The target is the ABM domain-containing protein from Saccharomonospora viridis.

Target sequence: MEIRAIAEMRIKPGVEIATVVECARQISSRAEEQDSATIAHNYYVDANRRLLVAHEHYEDSEAMIAHLNNMDPDVTQTLMSSVEVLSMRIFGKVSDELREMLTDFGSPSSSISSVGFTRR

Starting nanobody, numbered sequentially rather than by an antibody scheme: QVQLVESGGGLVRTGGSLRLSCAASGSRISNLYFKWYRQAPGLQREWIATILRNGKPTYASSVEGRFTGSRENEETVYLYLNNLEPEDTAVYYCEVLRLFSPDSYWGQGTQVTVSS

All structures and outcomes described here are computational predictions, untested by experiment.

The first candidate combines R53->N in CDR2 with F100->L in CDR3. R53 hydrogen-bonds to and rests against target N69, while F100 lies among target L68, M71, T76, M80 and F105. The modelled interaction gets stronger, and this becomes the current lead. N53 preserves both contacts with N69, and L100 keeps L68, M71 and F105, although binder R28 stops packing against target D104. Smaller side chains apparently suffice, but neither mutation can be credited alone.

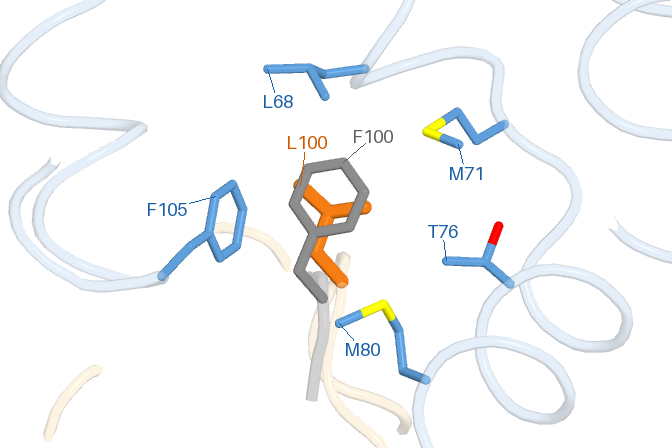
Binder F100->L, with the old side chain in gray, the new one in orange, and target L68, M71, T76, M80 and F105 in blue. Here and below, any dashes link polar atoms that lie close in one sampled model; the text follows the consensus of the predictions, so the two can differ.

In CDR3, L97->H replaces a leucine lying against target P73 and Q77. The predicted interaction becomes far weaker. No reliable binding pose emerges, so new contacts cannot be assigned; a polar ring may be a poor substitute for an aliphatic group beside the target proline.

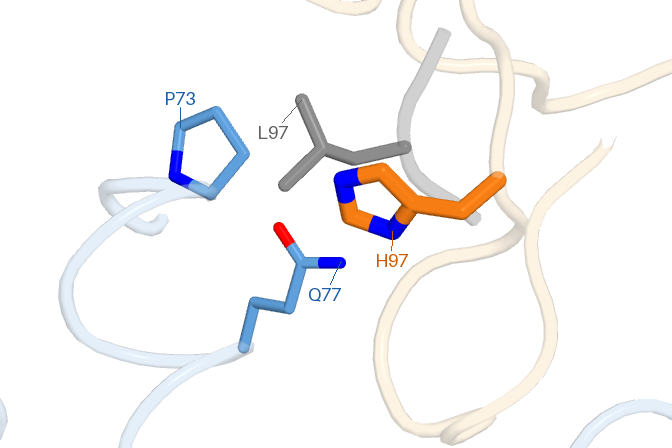
Binder L97->H beside target P73 and Q77.

S30->G removes a CDR1 hydroxyl from a residue that hydrogen-bonds to target D104. Modelled strength is essentially unchanged, and the mutation is not kept. Glycine makes no consistent target contact, suggesting that the serine's bond contributes little.

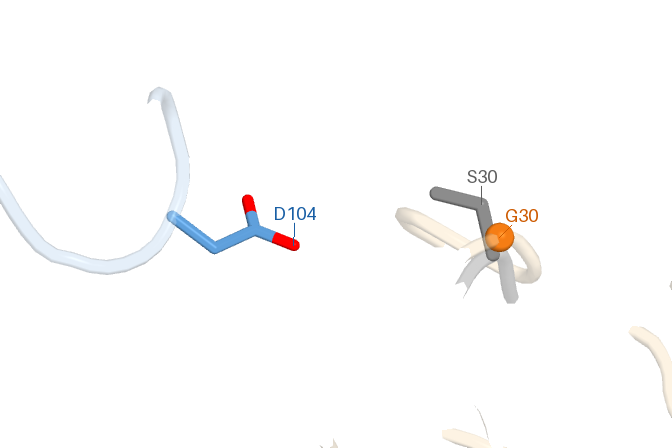
Binder S30->G near target D104.

Its neighbour N31, which touches target M101 and hydrogen-bonds to D104, undergoes N31->K. This weakens the modelled interaction. Lysine only grazes M101 and loses the bond, while binder N54 leaves target N69. Despite its complementary charge, lysine may be too long to engage D104 from here.

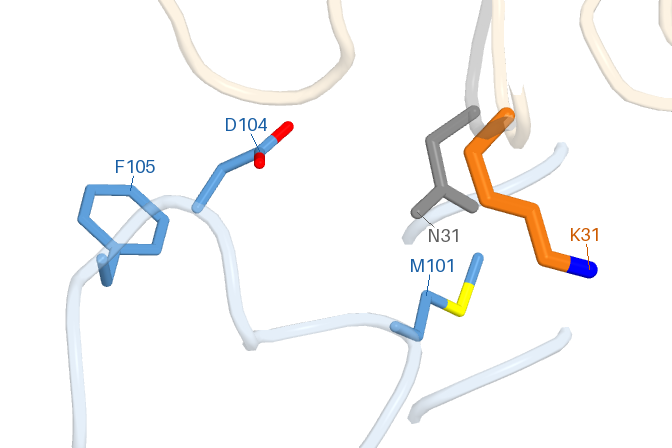
Binder N31->K with target M101, D104 and F105.

The next candidate pairs N31->V at that position with P102->K in CDR3, where proline sits against target M80 and S81 and hydrogen-bonds through its backbone to Q77. A much weaker interaction is predicted. The nanobody cannot be placed with confidence. Losing the asparagine amide, the proline ring or both could be responsible.

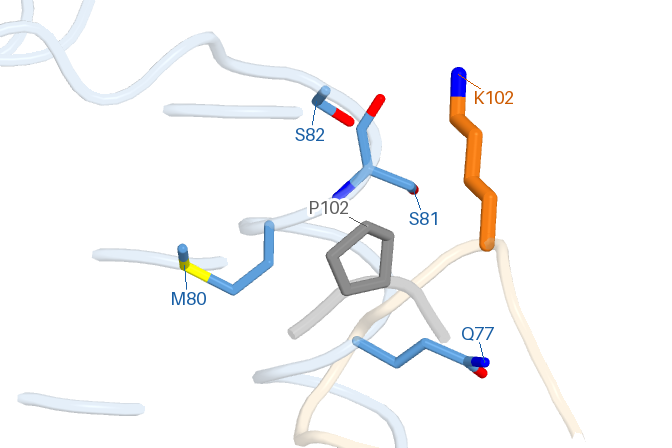
Binder P102->K, superimposed on the current lead's pose, with target Q77, M80, S81 and S82.

N31->E again alters the partner of target M101 and D104, now alongside L52->V, which shortens a CDR2 residue touching target P73. The modelled interaction weakens sharply, and no dependable pose is found. Glutamate might be repelled by target E100 and D104, though its effect cannot be separated from that of valine.

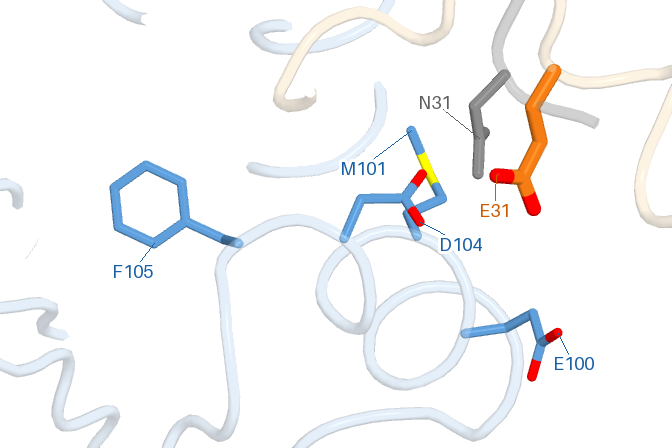
Binder N31->E with target E100, M101, D104 and F105.

Within CDR1, R28->I accompanies Y33->W. R28 hydrogen-bonds to the backbone of target D104; Y33 bonds to the backbones of target L68 and M71 and leans on P73. Predicted strength stays about level, and the current lead is retained. I28 scarcely reaches D104, whereas W33 keeps the M71 bond and packs against M71 and P73. Both changes may be tolerated, or their effects may cancel.

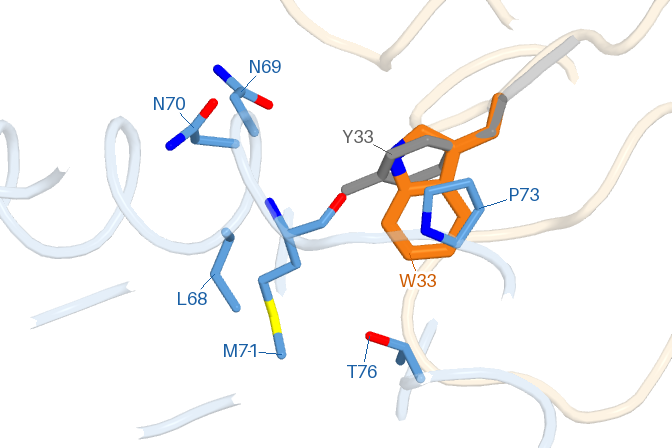
Binder Y33->W among target residues including L68, M71 and P73.

S104->N changes a CDR3 residue that only brushes target Q77. It makes no appreciable difference to the modelled interaction and is not adopted. Asparagine remains equally peripheral, which probably explains the indifference.

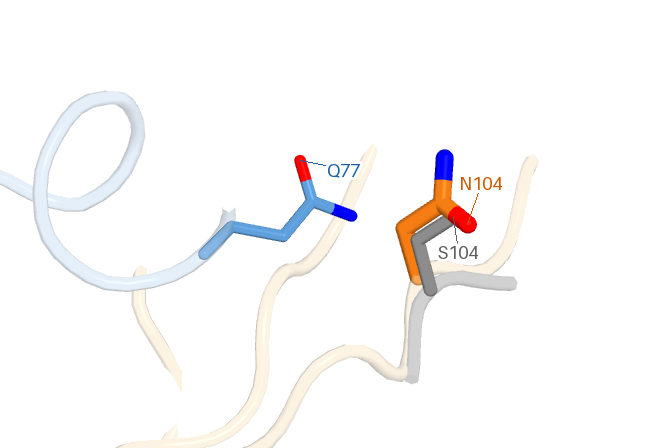
Binder S104->N beside target Q77.

P102->D, on its own, replaces the proline that meets target Q77, M80 and S81. The modelled interaction is far weaker. Aspartate retains only a marginal contact with Q77; binder L97 loses Q77, and binder L100 loses target L68 and M71. Binder T50 and N54 gain contacts with target P73 and N70, respectively, but binder K56 approaches the similarly charged target R30. Proline may therefore both cover M80 and hold CDR3 in shape.

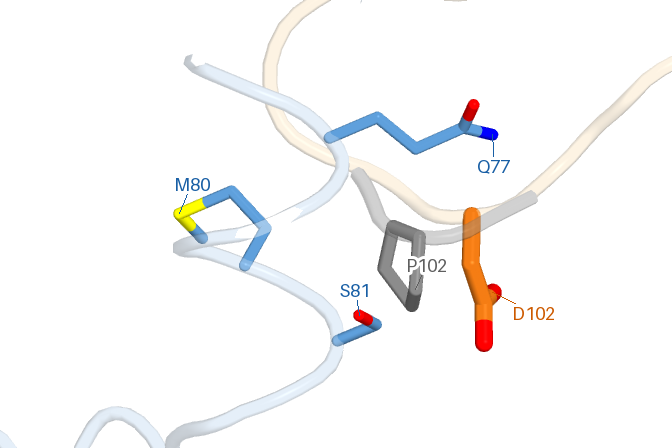
Binder P102->D with target Q77, M80 and S81.

S30->T and N53->S together alter the hydrogen-bond partners of target D104 and N69, respectively, with N53 also lying against N69. The predicted interaction loses strength. T30 hardly touches D104, S53 keeps its bond without the packing, and binder L100 loses target L68. Since glycine is tolerated at binder position 30, reduced packing at 53 is a plausible cause, although threonine's branching could also matter.

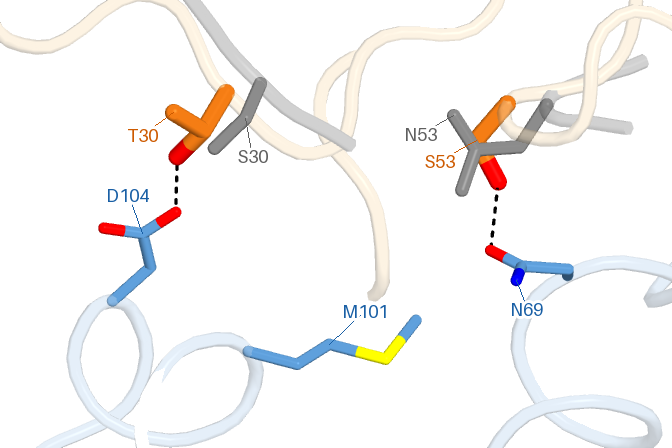
Binder N53->S and S30->T with target N69, M101 and D104.

Another candidate couples S30->K, at the serine bonded to target D104, with L97->I, at the leucine against target P73 and Q77. Here the modelled interaction strengthens, and both mutations enter the current lead. K30 forms a salt bridge with target E100, I97 rests on Q77, and binder S104 gains a hydrogen bond to Q77. Lysine's reach and a subtly repositioned CDR3 could each contribute.

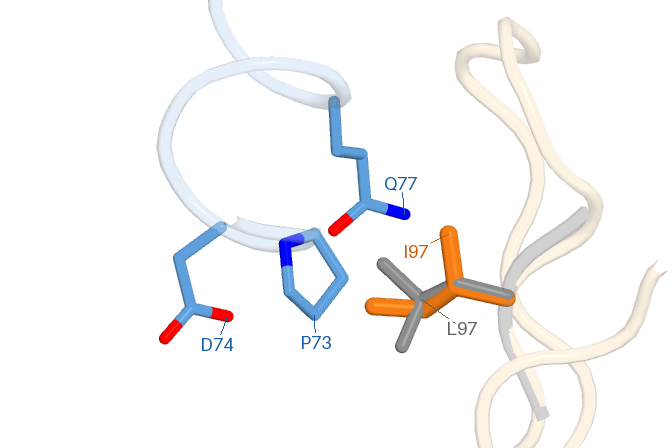
Binder L97->I beside target P73, D74 and Q77.

N54->L changes a CDR2 residue resting on target N69, while L99->V shortens a CDR3 residue touching target L68 and F105. The result is a large drop in predicted strength. L54 still meets N69, and V99 contacts L68 and M101 of the target. Binder R28 gains a salt bridge to target D104 and binder N31 a bond to N69, but the K30 bridge to target E100 and the L52 contact with target N70 disappear. The pair seems to shift the interface unfavourably.

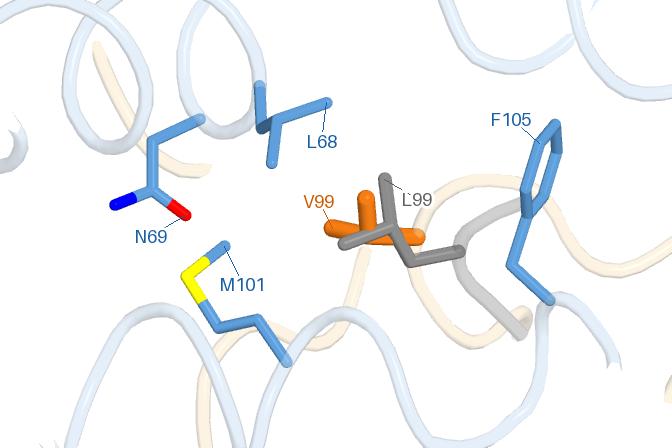
Binder L99->V with target L68, N69, M101 and F105.

L99->I revisits that contact with target L68 and F105, together with D103->W at a CDR3 position on the fringe of target Q77. The modelled interaction is about as strong as before, and neither mutation is retained. I99 keeps only L68, and W103 remains at the margin, so its large ring apparently finds little to cover.

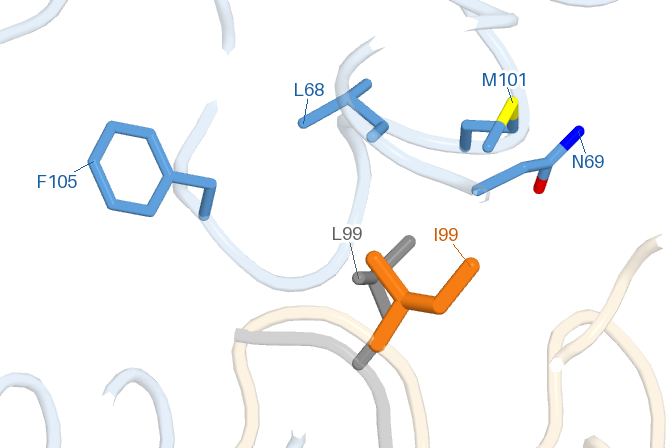
Binder L99->I with target L68, N69, M101 and F105.

P102->G and S104->G replace two CDR3 residues that hydrogen-bond to target Q77, the proline also touching M80 and S81. The interaction weakens in the prediction. G102 merely skims Q77, G104 has no persistent contact, and binder L99 loses target L68 and F105. New bonds from binder R28 to target D104, and from binder Y33 and N54 to target N69, evidently do not compensate. The glycines may leave the loop too flexible.

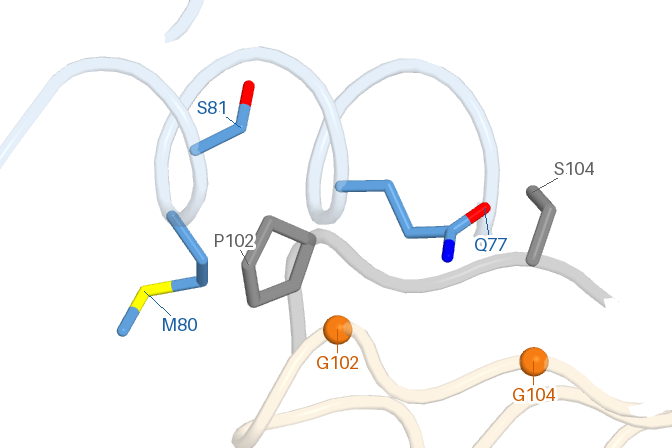
Binder P102->G and S104->G with target Q77, M80 and S81.

In CDR2, L52->P replaces a leucine now lying across target N70 and P73. Modelled strength falls steeply. Proline keeps only P73, while binder L99 loses target F105 and binder P102 loses target Q77 and M80. Contacts appear from binder R28 and R98 to target D104 and from binder K35 to Q77. Such scattered changes suggest that proline disturbs the seating of the whole nanobody.

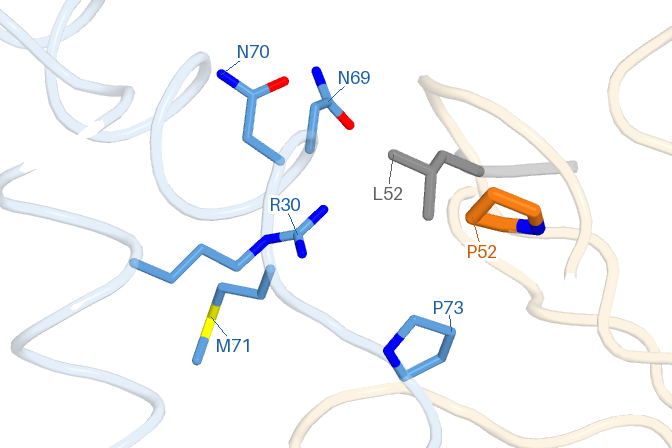
Binder L52->P among target residues including N69, N70 and P73.

Y33->H puts a smaller ring in place of the CDR1 tyrosine, which touches target P73 and hydrogen-bonds to the backbone of L68. The modelled interaction gets stronger, making this candidate the current lead. Histidine keeps P73 without the hydrogen bond, and binder R28 gains a salt bridge to target D104. The compact ring may let CDR1 settle more favourably, but that bridge also appears in candidates with weaker predicted binding and is not a sufficient explanation.

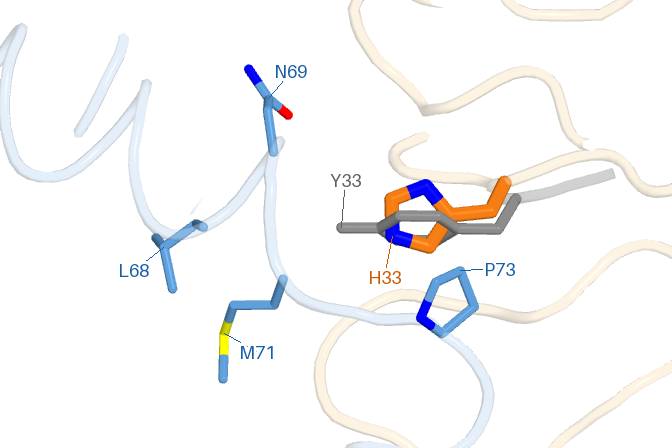
Binder Y33->H with target L68, N69, M71 and P73.

L52->E is then combined with the reversion I97->L. In the current lead, L52 contacts target N70 and P73, and I97 contacts target P73 and Q77. The predicted interaction is much weaker. E52 keeps only P73, L97 keeps only Q77, and binder N54 loses target N69. Because earlier leads accommodate L97, the likelier cause is a charge placed against the nonpolar proline ring.

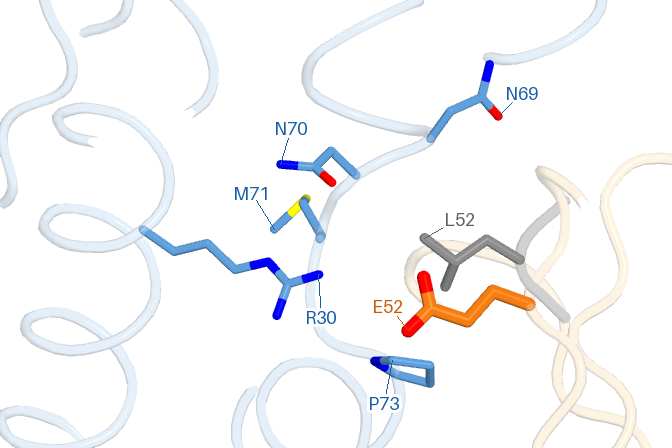
Binder L52->E among target residues including R30, N70 and P73.

N31->Y and L99->I change residues that, respectively, hydrogen-bond to target D104 and rest against target F105. Little changes in modelled strength, so the current lead stands. Y31 bonds to target E100 and lies against E100 and M101, while I99 moves to target L68. Binder H33 gains target N69, and binder R28 loses its bond to the D104 backbone. The gains and losses may roughly balance.

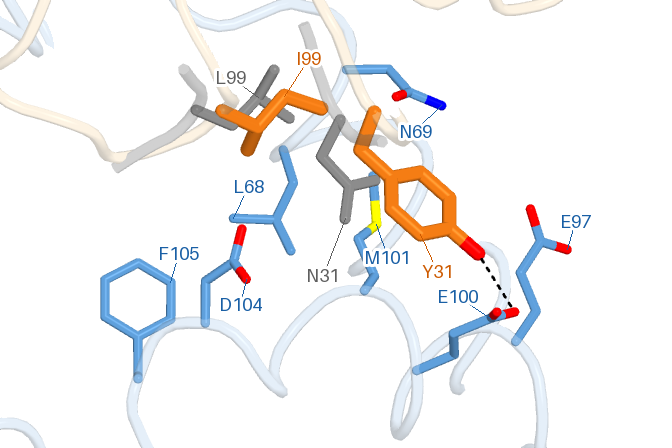
Binder N31->Y and L99->I among target residues including L68, E100, M101, D104 and F105.

K30->W and L99->Y introduce aromatic rings in place of the lysine paired with target E100 and the leucine against target F105. The modelled interaction weakens greatly. W30 finds no stable partner, and Y99 lies against target L68 and M101. Binder N54 gains a bond to the backbone of target N69, while binder R28 loses its bond to that of target D104. The missing salt bridge and the added bulk at 99 are both plausible causes.

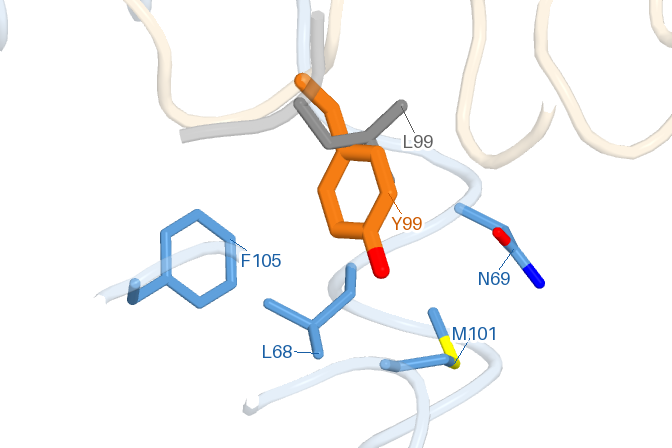
Binder L99->Y with target L68, N69, M101 and F105.

The best design overall carries S30->K, Y33->H, R53->N, L97->I and F100->L. Its modelled interaction is far stronger than that of the starting nanobody, and its interface is predicted with confidence.

Final sequence: QVQLVESGGGLVRTGGSLRLSCAASGSRIKNLHFKWYRQAPGLQREWIATILNNGKPTYASSVEGRFTGSRENEETVYLYLNNLEPEDTAVYYCEVIRLLSPDSYWGQGTQVTVSS

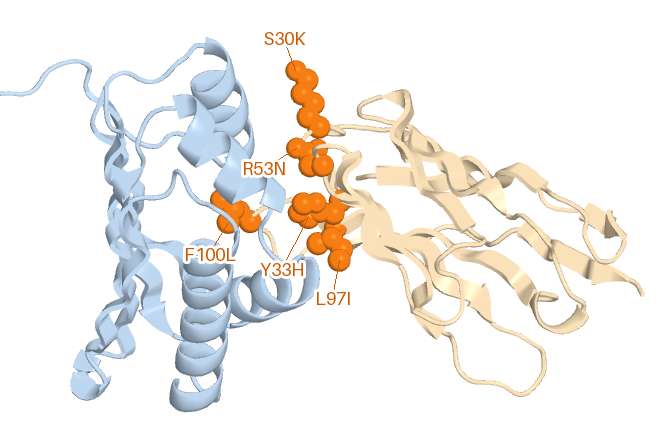
The final complex, with the target in pale blue, the binder in pale orange and side chains that differ from the start as orange spheres.

Against this target, the predictions favour a nonpolar centre bordered by well-placed polar groups. In CDR3, leucines at binder positions 99 and 100 cover target L68, M71 and F105, while proline at 102 meets target M80 and S81 and presents its backbone to Q77, which binder S104 also engages. Around target P73, the preferred binder residues are leucine at 52, an aliphatic side chain at 97 and a ring at 33, where histidine does better than tyrosine.

At the border, the favoured design sets binder R28, K30 and K35 against target D104, E100 and D74, respectively, although K35 is never varied and the other two bridges are not tested in isolation. Binder N31 hydrogen-bonds to target D104, and binder N53 and N54 meet target N69.

The predictions argue most directly against histidine at binder position 97, proline at 52, lysine at 31 and aspartate at 102; indeed, every candidate lacking P102 has a weaker modelled interaction. Evidence from paired mutations also cautions against glutamate at 31 or 52, and against large aromatics at 30 and 99 together. New polar contacts at the edge appear to be a poor exchange for the packing of CDR2 and CDR3.